The target was a MarR family winged helix-turn-helix transcriptional regulator from Francisella noatunensis, possibly a single domain of it.

Target sequence: MLLDKFTNLSQQWRRINALWYKIFMNYLEQRNFTYTESIVLLATLSLNKPSKSDISKYMRCEPQSITRAINSLVSKKLLQRYIDSQDKRVVRFTLT

Starting antibody Fv, with VH and VL each numbered sequentially: VH: QVQLVQSGPEVKKPGASVKVSCKASGYTSTFYLDSWVRQAPGQGLEWLGWISAELREANYAQKFQGRVTMTTDTSTSTASMELRSLRSDDTAVYYCARTDPDDFEDGEYSLGGGFDPWGQGTLVTVSS VL: DIQMTQSPVSLSASVGDRVTITCRASQSIRKYLNWYQQKPGRAPKLLIYYASNLQTGGPSRFSGRGSETEFSLTISSLQPEDFATYYCQQTYSLPWTFGQGTKLEIK

Predicted complex (target, then binder):
Amino acid sequence: MLLDKFTNLSQQWRRINALWYKIFMNYLEQRNFTYTESIVLLATLSLNKPSKSDISKYMRCEPQSITRAINSLVSKKLLQRYIDSQDKRVVRFTLT
Amino acid sequence: QVQLVQSGPEVKKPGASVKVSCKASGYTSTFYLDSWVRQAPGQGLEWLGWISAELREANYAQKFQGRVTMTTDTSTSTASMELRSLRSDDTAVYYCARTDPDDFEDGEYSLGGGFDPWGQGTLVTVSS
Amino acid sequence: DIQMTQSPVSLSASVGDRVTITCRASQSIRKYLNWYQQKPGRAPKLLIYYASNLQTGGPSRFSGRGSETEFSLTISSLQPEDFATYYCQQTYSLPWTFGQGTKLEIK
Repeated sequence: MLLDKFTNLSQQWRRINALWYKIFMNYLEQRNFTYTESIVLLATLSLNKPSKSDISKYMRCEPQSITRAINSLVSKKLLQRYIDSQDKRVVRFTLT
Repeated sequence: QVQLVQSGPEVKKPGASVKVSCKASGYTSTFYLDSWVRQAPGQGLEWLGWISAELREANYAQKFQGRVTMTTDTSTSTASMELRSLRSDDTAVYYCARTDPDDFEDGEYSLGGGFDPWGQGTLVTVSS
Repeated sequence: DIQMTQSPVSLSASVGDRVTITCRASQSIRKYLNWYQQKPGRAPKLLIYYASNLQTGGPSRFSGRGSETEFSLTISSLQPEDFATYYCQQTYSLPWTFGQGTKLEIK
């Protein structure tokens, strides 16, 4: 009974996350975003104020491969660049 | 290709201010840094600071903090540097120079790219 | 502030010589070092960025090496147009700083 409840809650949690992801991705695709742009947005939401290096590590890619997606999202006013308050060598991103 | 064209020479008295402008032309990305560098006659290069419209931030070398103000006007593609309370040892050629962080492609400290292009330089002479 | 020290301060060489200019940082700057060439009356020109990358359109006889605190610029076969002053620059930590320069003169 306790194990059954734990298993059921775990599966419902997974289902809720999968539905949220699908809804969010479908919304982004309807607004004409590329796959890479969508994953960059999700990475930024998940990581909370990441650097470009943090985003690329999350996506398991090189920083260069996301440059165009980042620039596109900034031009669409969906991402914003800013300087890290503690290290002025680091550029970080936030959702607008 | 981006080109940087600076305003003409200035002659000033000690205690005055000078404003040097730098206009960009040609194709450019939306993310870039504009740095100001000076060179006194017969001397080396000295960095004054940088400004970025996209980052909404300027950073000045401590030596010039309080005397320098950098601004940008994206509608005219013009960066400006104002140096106040001029002294005779401020006599120098002042350069603007640009860094495109995306061309650097390092991914970690992208603001640390090389300066390319440079403006032609603006001679500022401070004499009594 | 990170201090950049170039060596030698000046150098005389003949066309065709192999020339090496060094640059030392007062602390580690990893590979955040640029090299510039400046001719009299002209703005500096970027030659090398990130210690070893030749700028697009730069002559292949120029090469950069080094990391951390010790760096060098090498010209494999000196040409008449290479007589100029050369500057290193660190872009690892603010304020960004230049070396004092190395003047390369014809012998």

Every structure described here, and every verdict on binding, was computed by structure prediction; nothing was measured.

The first round made a single mutation in CDR-L3, VL Y92I. Flag on Y92I: possible affinity loss, with the variant predicted to bind less well than the starting design. In the parent, Y92 was modelled with a hydrogen bond to target R89. I92 still lay against R89, but without that bond. Elsewhere VH E105 gained a salt bridge with target K52, and VH L111 gained contact with target I83 and a backbone-to-backbone hydrogen bond with R89, while VH L55 lost its contact with target V91. The gains did not rescue the prediction. One likely reason is that isoleucine, greasy but not aromatic, was a poorer partner for the arginine than a flat ring. Y92 was kept.

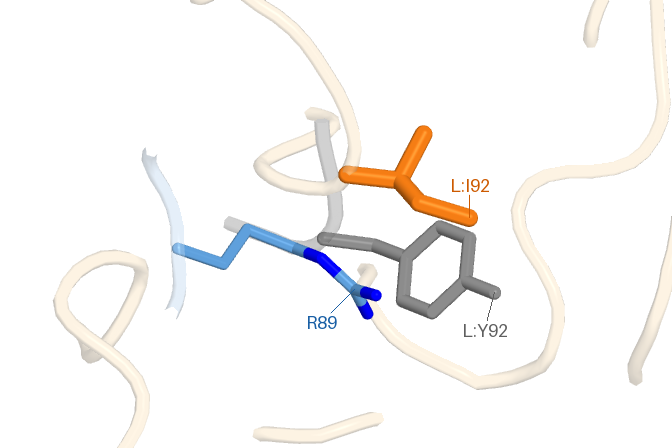
Close-up of VL Y92I beside target R89, with the old side chain in gray, the new one in orange and the target in blue. These views use one predicted model apiece and draw its polar contacts as dashes; the text follows the consensus of the predictions, so the two can differ.

The next round turned to CDR-H3 with VH L111G. Due to L111G, the predicted interaction was badly undermined. L111 had rested against target V91, a hydrophobic residue in a strand. With glycine there, the model could no longer place the antibody on the target with any confidence, so there were no new contacts to read. Glycine has no side chain, and the probable cost was the loss of a greasy group where the target offered a greasy surface. The parent remained the starting design.

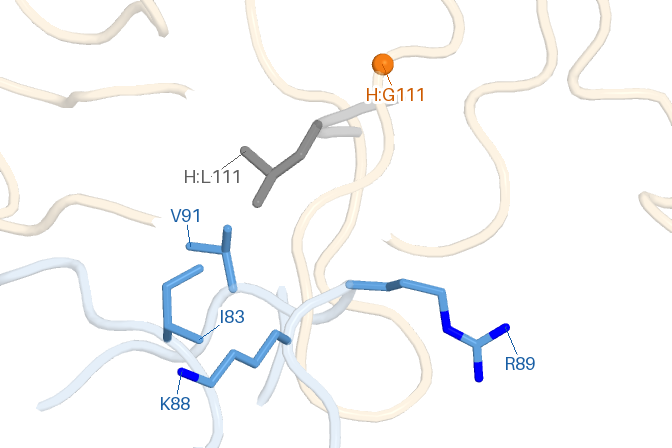
Close-up of VH L111G laid onto the earlier design's pose, with target I83, K88, R89 and V91.

VH E54P followed, in CDR-H2. As far as binding the target goes, E54P was predicted to be strongly detrimental. E54 had both touched target R81 and formed a salt bridge with it, a negative side chain meeting a positive one. Proline carries no charge and could not replace that pairing, which may be why the prediction lost its hold on a binding position altogether. E54 stayed in the parent.

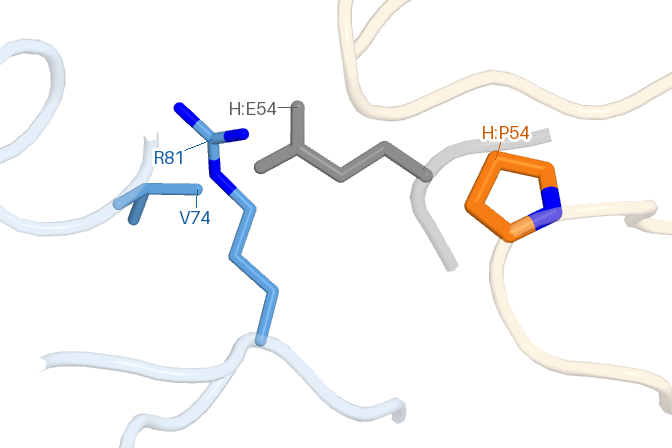
Close-up of VH E54P with target V74 and R81.

Three mutations then came together: VH E57Q in CDR-H2, VH S110I in CDR-H3 and VL Y92R in CDR-L3. Flag on the trio: possible affinity loss, and a large one. In the parent, E57 lay against target I83 and formed a salt bridge with target K88, S110 only grazed R89 and V91, and Y92 held its hydrogen bond to R89. None of the three replacements was given a trustworthy position. The new arginine would have brought a positive charge towards the positive R89, a plausible source of trouble, but the round could not separate that from the charge lost at position 57 or the bulk added at 110. All three were dropped.

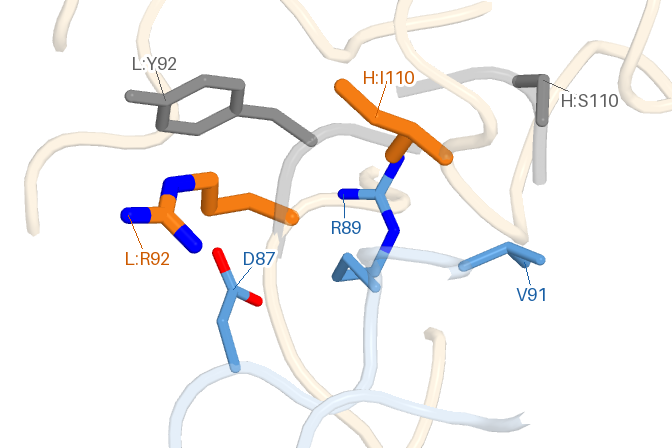
Close-up of VL Y92R and VH S110I with target D87, R89 and V91.

Another triple took VH E54D in CDR-H2 with VH D102R and VH E108N in CDR-H3. Due to these mutations, the predicted interaction was severely undermined. E54 had supplied the salt bridge to target R81. D102 had touched target T67 and formed a hydrogen bond with target N71, both on helices, while E108 had made only marginal contact with R89. Again the model reached no dependable placement. D102R reversed a charge near a surface containing K52 and R81, so repulsion may have contributed. E54D kept the negative charge on a shorter side chain, and its own effect could not be isolated, nor could that of E108N. The starting design went forward unchanged.

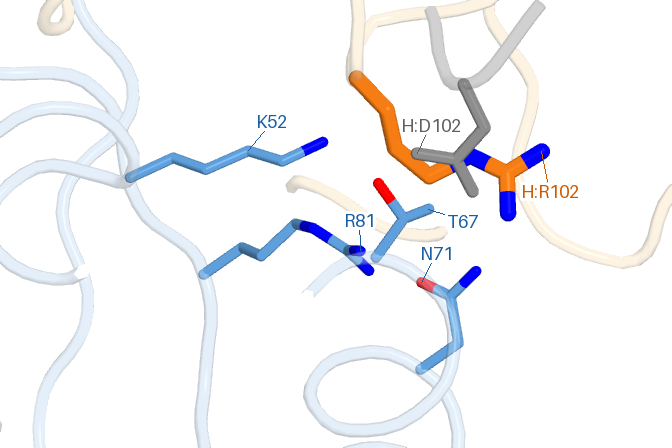
Close-up of VH D102R laid onto the earlier design's pose, with target K52, T67, N71 and R81.

CDR-H3 was then altered at three places at once, by VH D102S, VH E105R and VH L111Q. As far as binding the target goes, the combination was predicted to be strongly detrimental. The parent's D102 had its contacts with T67 and N71, E105 lay against target Q64, and L111 covered V91. The variant yielded no reliable arrangement in which to compare them. L111Q put a polar side chain where a hydrophobic one had met valine, a likely handicap given that L111G alone had also been predicted to fail badly. That did not clear D102S or E105R, whose shares remained unknown. None of the three was carried forward.

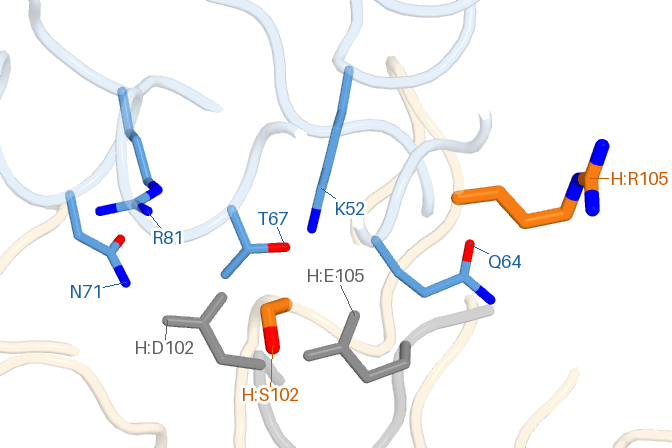
Close-up of VH D102S and E105R laid onto the earlier design's pose, with target K52, Q64, T67, N71 and R81.

Position 92 of VL was revisited with Y92F. Flag on Y92F: possible no-op for affinity, since the variant was predicted to bind about as well as the parent. Phenylalanine is tyrosine without its hydroxyl group. The hydrogen bond to target R89 was still present in the model, now made by the backbone of residue 92. Keeping the ring while losing the hydroxyl appeared to cost little, which agreed with the idea that the aromatic character mattered here. With no predicted advantage, Y92F was not adopted.

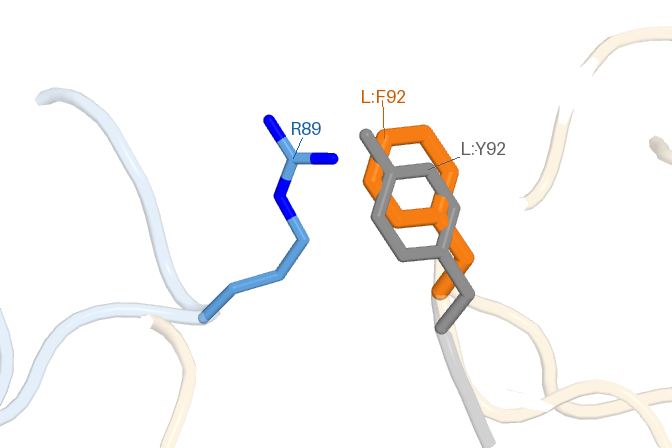
Close-up of VL Y92F beside target R89.

A small change in the middle of CDR-H3 came next, VH G107S. Due to G107S, the predicted interaction was reinforced, and the mutation was carried into a new parent. The contacts did not explain why. G107 had only brushed target K52, S53 and P63, and S107 held no lasting contact with the target at all. Serine may have affected the loop itself, but nothing in the modelled interface showed this.

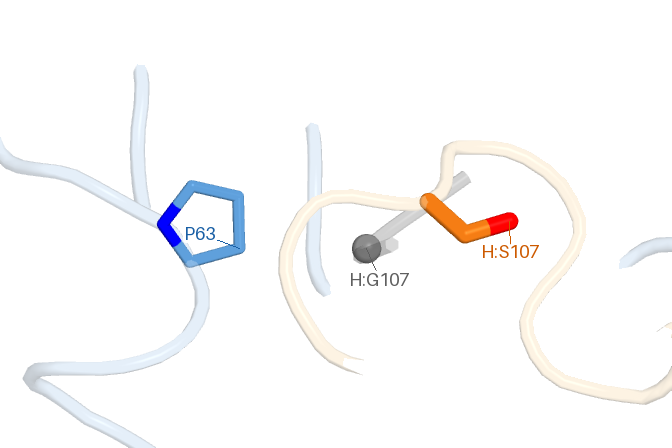
Close-up of VH G107S with target P63.

The neighbouring residue was mutated in that new parent, as VH D106N. As far as binding the target goes, D106N was predicted to be neutral. D106 had slight contact with target P63, and N106 had slight contact with target E62 instead. The swap removed a negative charge and kept a side chain of similar size, but at a position that hardly engaged the target in either version, so a small effect was unsurprising. D106 was retained for the time being.

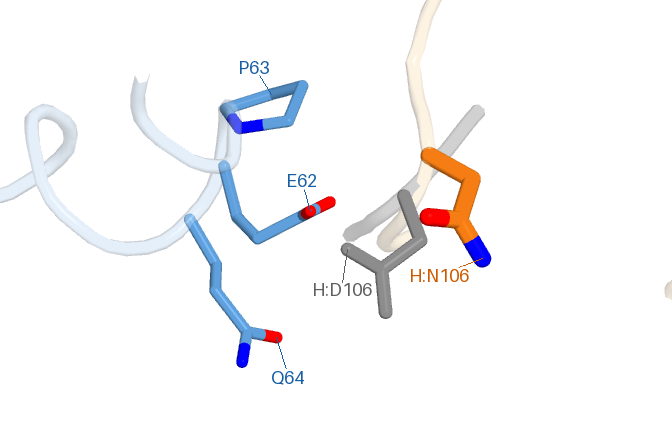
Close-up of VH D106N with target E62, P63 and Q64.

In CDR-L3, VL L94Y was then tried. Flag on L94Y: possible affinity gain, and the mutation joined the parent alongside G107S. L94 had scarcely met target K88. Y94 lay against both K88 and R89, and its side chain formed a hydrogen bond to the backbone of K88. Tyrosine combines an aromatic ring with a polar hydroxyl, so it could do what leucine could not at a polar, positively charged edge of the target. That is the likely basis of the predicted improvement.

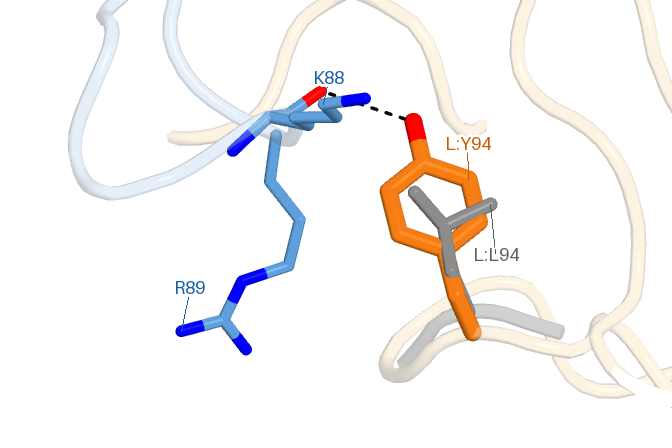
Close-up of VL L94Y with target K88 and R89.

With Y94 in place, VL Y92F was tested again. Due to Y92F, the predicted interaction was undisturbed. In this parent the backbone of Y92 already made the hydrogen bond to target R89, and the backbone of F92 made the same one. The tyrosine hydroxyl therefore seemed dispensable in both settings, with the ring preserved each time. Y92 was nevertheless left as it was.

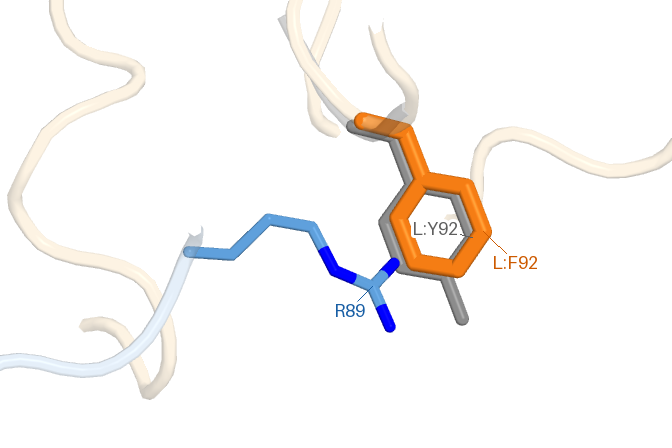
Close-up of VL Y92F beside target R89, drawn in the parent carrying L94Y.

The following round joined VH E57Y in CDR-H2 to VH E105S and VH D106N in CDR-H3. As far as binding the target goes, the set was predicted to be beneficial, and all three mutations entered the parent. E57 had touched I83 and formed a salt bridge with K88; Y57 gave up the charge pairing but lay against both residues. E105 had been well connected, with a salt bridge to K52, hydrogen bonds to T67 and to the backbone of Q64, and contact with Q64 itself. S105 kept only contact with K52. D106 had sat near E62, negative against negative, whereas N106 formed hydrogen bonds to both the side chain and the backbone of Q64 and rested against it. Relief of that like-charge clash may have helped. Yet D106N alone had been predicted neutral in an earlier parent, so the gain belonged to the set and could not be credited to any one member.

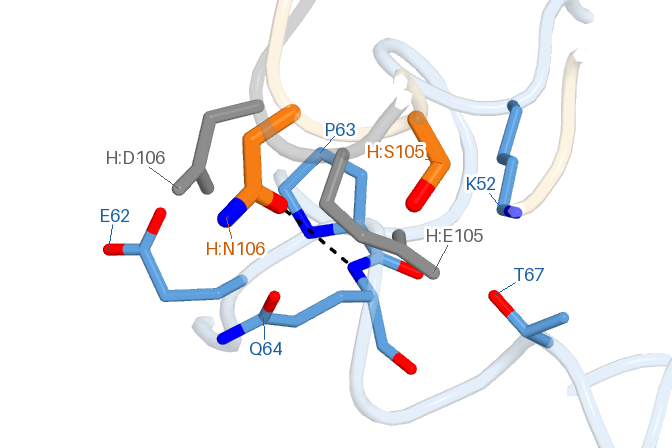
Close-up of VH E105S and D106N with target K52, E62, P63, Q64 and T67.

Two of those positions changed again, in a round combining VH Y57D, VH D102S and VH S105T. Flag on this combination: possible affinity loss, and a large one. In the parent, D102 now formed salt bridges with K52 and R81, along with its contact to T67 and hydrogen bond to N71. S102 kept only a faint touch on T67. D57 barely reached I83 and no longer met K88, while T105 exchanged contact with K52 for a slight one with Q64. N106 lost all its interactions with Q64, and the contact L55 gained with I83 did not make up for this. Losing the negative charge at 102, opposite two basic residues, was a plausible contributor, though the three mutations were not separated. The parent stood.

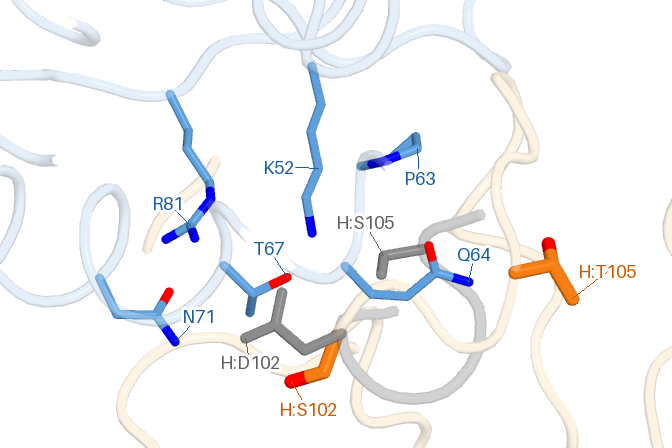
Close-up of VH D102S and S105T with target K52, P63, Q64, T67, N71 and R81.

VH E54I returned to CDR-H2. Due to E54I, the predicted interaction was severely undermined. E54 still touched R81 and formed its salt bridge there, and isoleucine offered only a hydrophobic side chain in exchange. As with E54P, the model then lacked a believable binding position. Both results fitted a need for negative charge facing R81. E54 was kept.

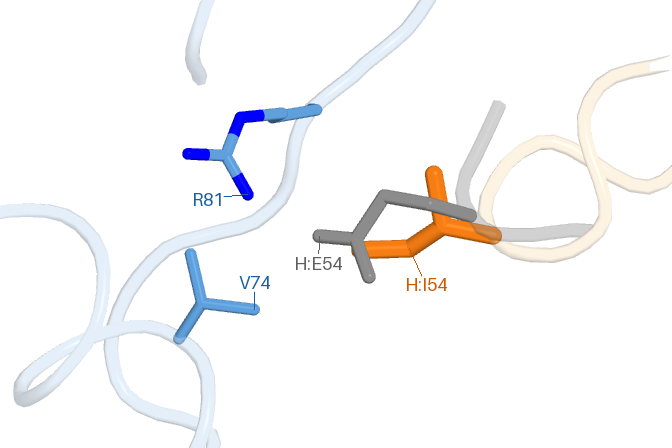
Close-up of VH E54I laid onto the earlier design's pose, with target V74 and R81.

VH Y57Q tested the recently introduced tyrosine by itself. As far as binding the target goes, Y57Q was predicted to be detrimental. Y57 had spanned I83 and K88, while Q57 reached only I83. Around it, L55 exchanged contact with V91 for contact with I83, and R56 lost both its contact with Q80 and its hydrogen bond to the backbone of R81. Glutamine is polar but has no ring, and the missing aromatic surface probably accounted for some of the loss. Y57 remained in the parent.

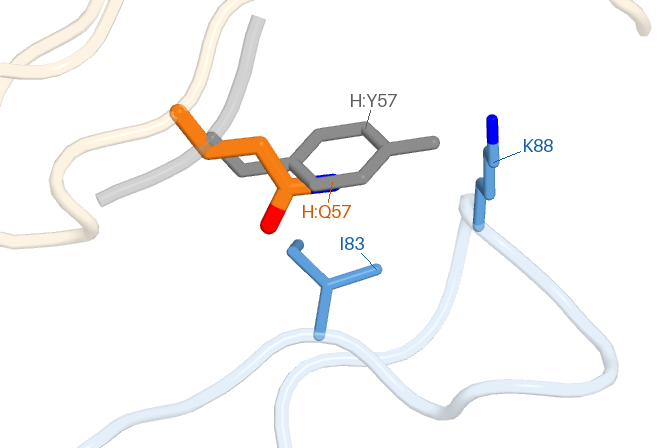
Close-up of VH Y57Q with target I83 and K88.

Three tyrosines were then replaced together: VH Y109F in CDR-H3, with VL Y92F and VL Y94S in CDR-L3. Flag on the trio: possible affinity loss, again large. F109 kept contact with R89 but lost V90, and F92 preserved the backbone hydrogen bond to R89. S94 had no stable contact, where Y94 had engaged both K88 and R89. R56 also lost its contacts with Q80 and R81, and N106 its bond to the backbone of Q64; new contacts from S110 to V91 and from L111 to R89 did not compensate. Y92F had twice been predicted neutral alone, so suspicion fell on the other two. Serine's small size made Y94S a likely contributor, but Y109F was never tested separately. All three were rejected.

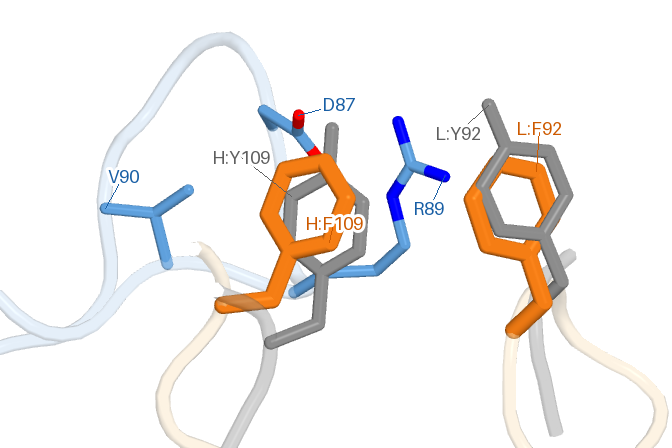
Close-up of VH Y109F and VL Y92F with target D87, R89 and V90.

VH F31W, in CDR-H1, enlarged one aromatic side chain into another. Due to F31W, the predicted interaction was undisturbed. F31 had lain against R81; W31 did so too and added contact with V91. Against that, D102 lost its salt bridge with R81. The added hydrophobic contact and the lost charge pairing may have offset each other. F31 was retained.

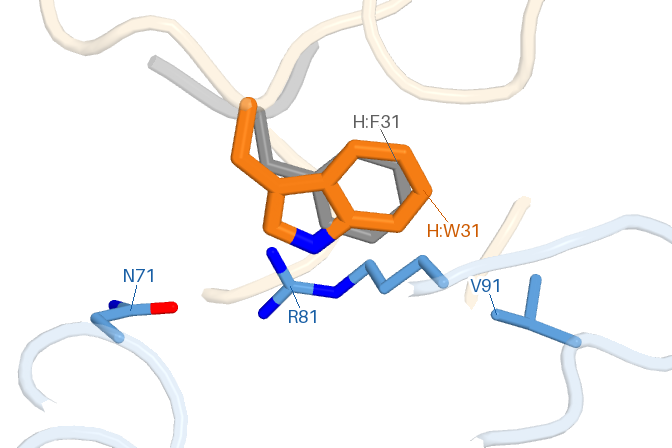
Close-up of VH F31W with target N71, R81 and V91.

The best design overall was therefore the parent carrying VH E57Y, E105S, D106N and G107S with VL L94Y, predicted to bind far better than the starting antibody.

Final antibody Fv, VH and VL: VH: QVQLVQSGPEVKKPGASVKVSCKASGYTSTFYLDSWVRQAPGQGLEWLGWISAELRYANYAQKFQGRVTMTTDTSTSTASMELRSLRSDDTAVYYCARTDPDDFSNSEYSLGGGFDPWGQGTLVTVSS VL: DIQMTQSPVSLSASVGDRVTITCRASQSIRKYLNWYQQKPGRAPKLLIYYASNLQTGGPSRFSGRGSETEFSLTISSLQPEDFATYYCQQTYSYPWTFGQGTKLEIK

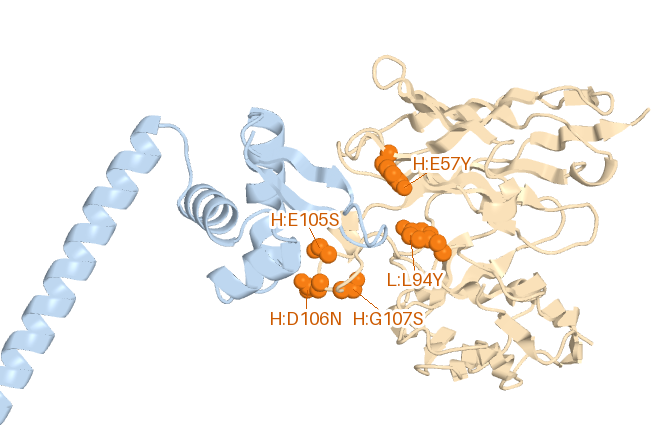
The whole final complex, with the target in pale blue, the binder in pale orange and the side chains that differ from the start as orange spheres.

Taken together, the predictions favored a binder that answered the target's basic residues with well-placed acids and aromatic rings, and its strand valine with a hydrophobic side chain. At VH 54 they favored glutamate facing R81: proline and isoleucine each failed badly alone, while aspartate was seen only in a failing combination. At VH 102 they favored aspartate, near K52, R81, T67 and N71, although serine and arginine there were tried only alongside other mutations. VH 111 called for a greasy side chain against V91. Glycine alone was strongly disfavored, and glutamine appeared only in a failing set.

Tyrosine at VH 57 was preferred to glutamine in the final background, where it covered I83 and K88. VL 94 also favored tyrosine over leucine, for its reach to K88 and R89. VL 92 favored an aromatic ring near R89, with tyrosine and phenylalanine predicted equivalent and isoleucine worse. VH 31 accepted either phenylalanine or tungsten's namesake, tryptophan. Near E62 and Q64, asparagine at VH 106 was compatible with the best design, but its benefit was not shown in isolation, and the gain from serine at VH 107 remained unexplained by contacts.

The changes to avoid, on these predictions, were those that removed the acid at VH 54 or the hydrophobic side chain at VH 111. Placing new positive charge against K52, R81 or R89 also looked unwise, though arginine was only ever tried in combination.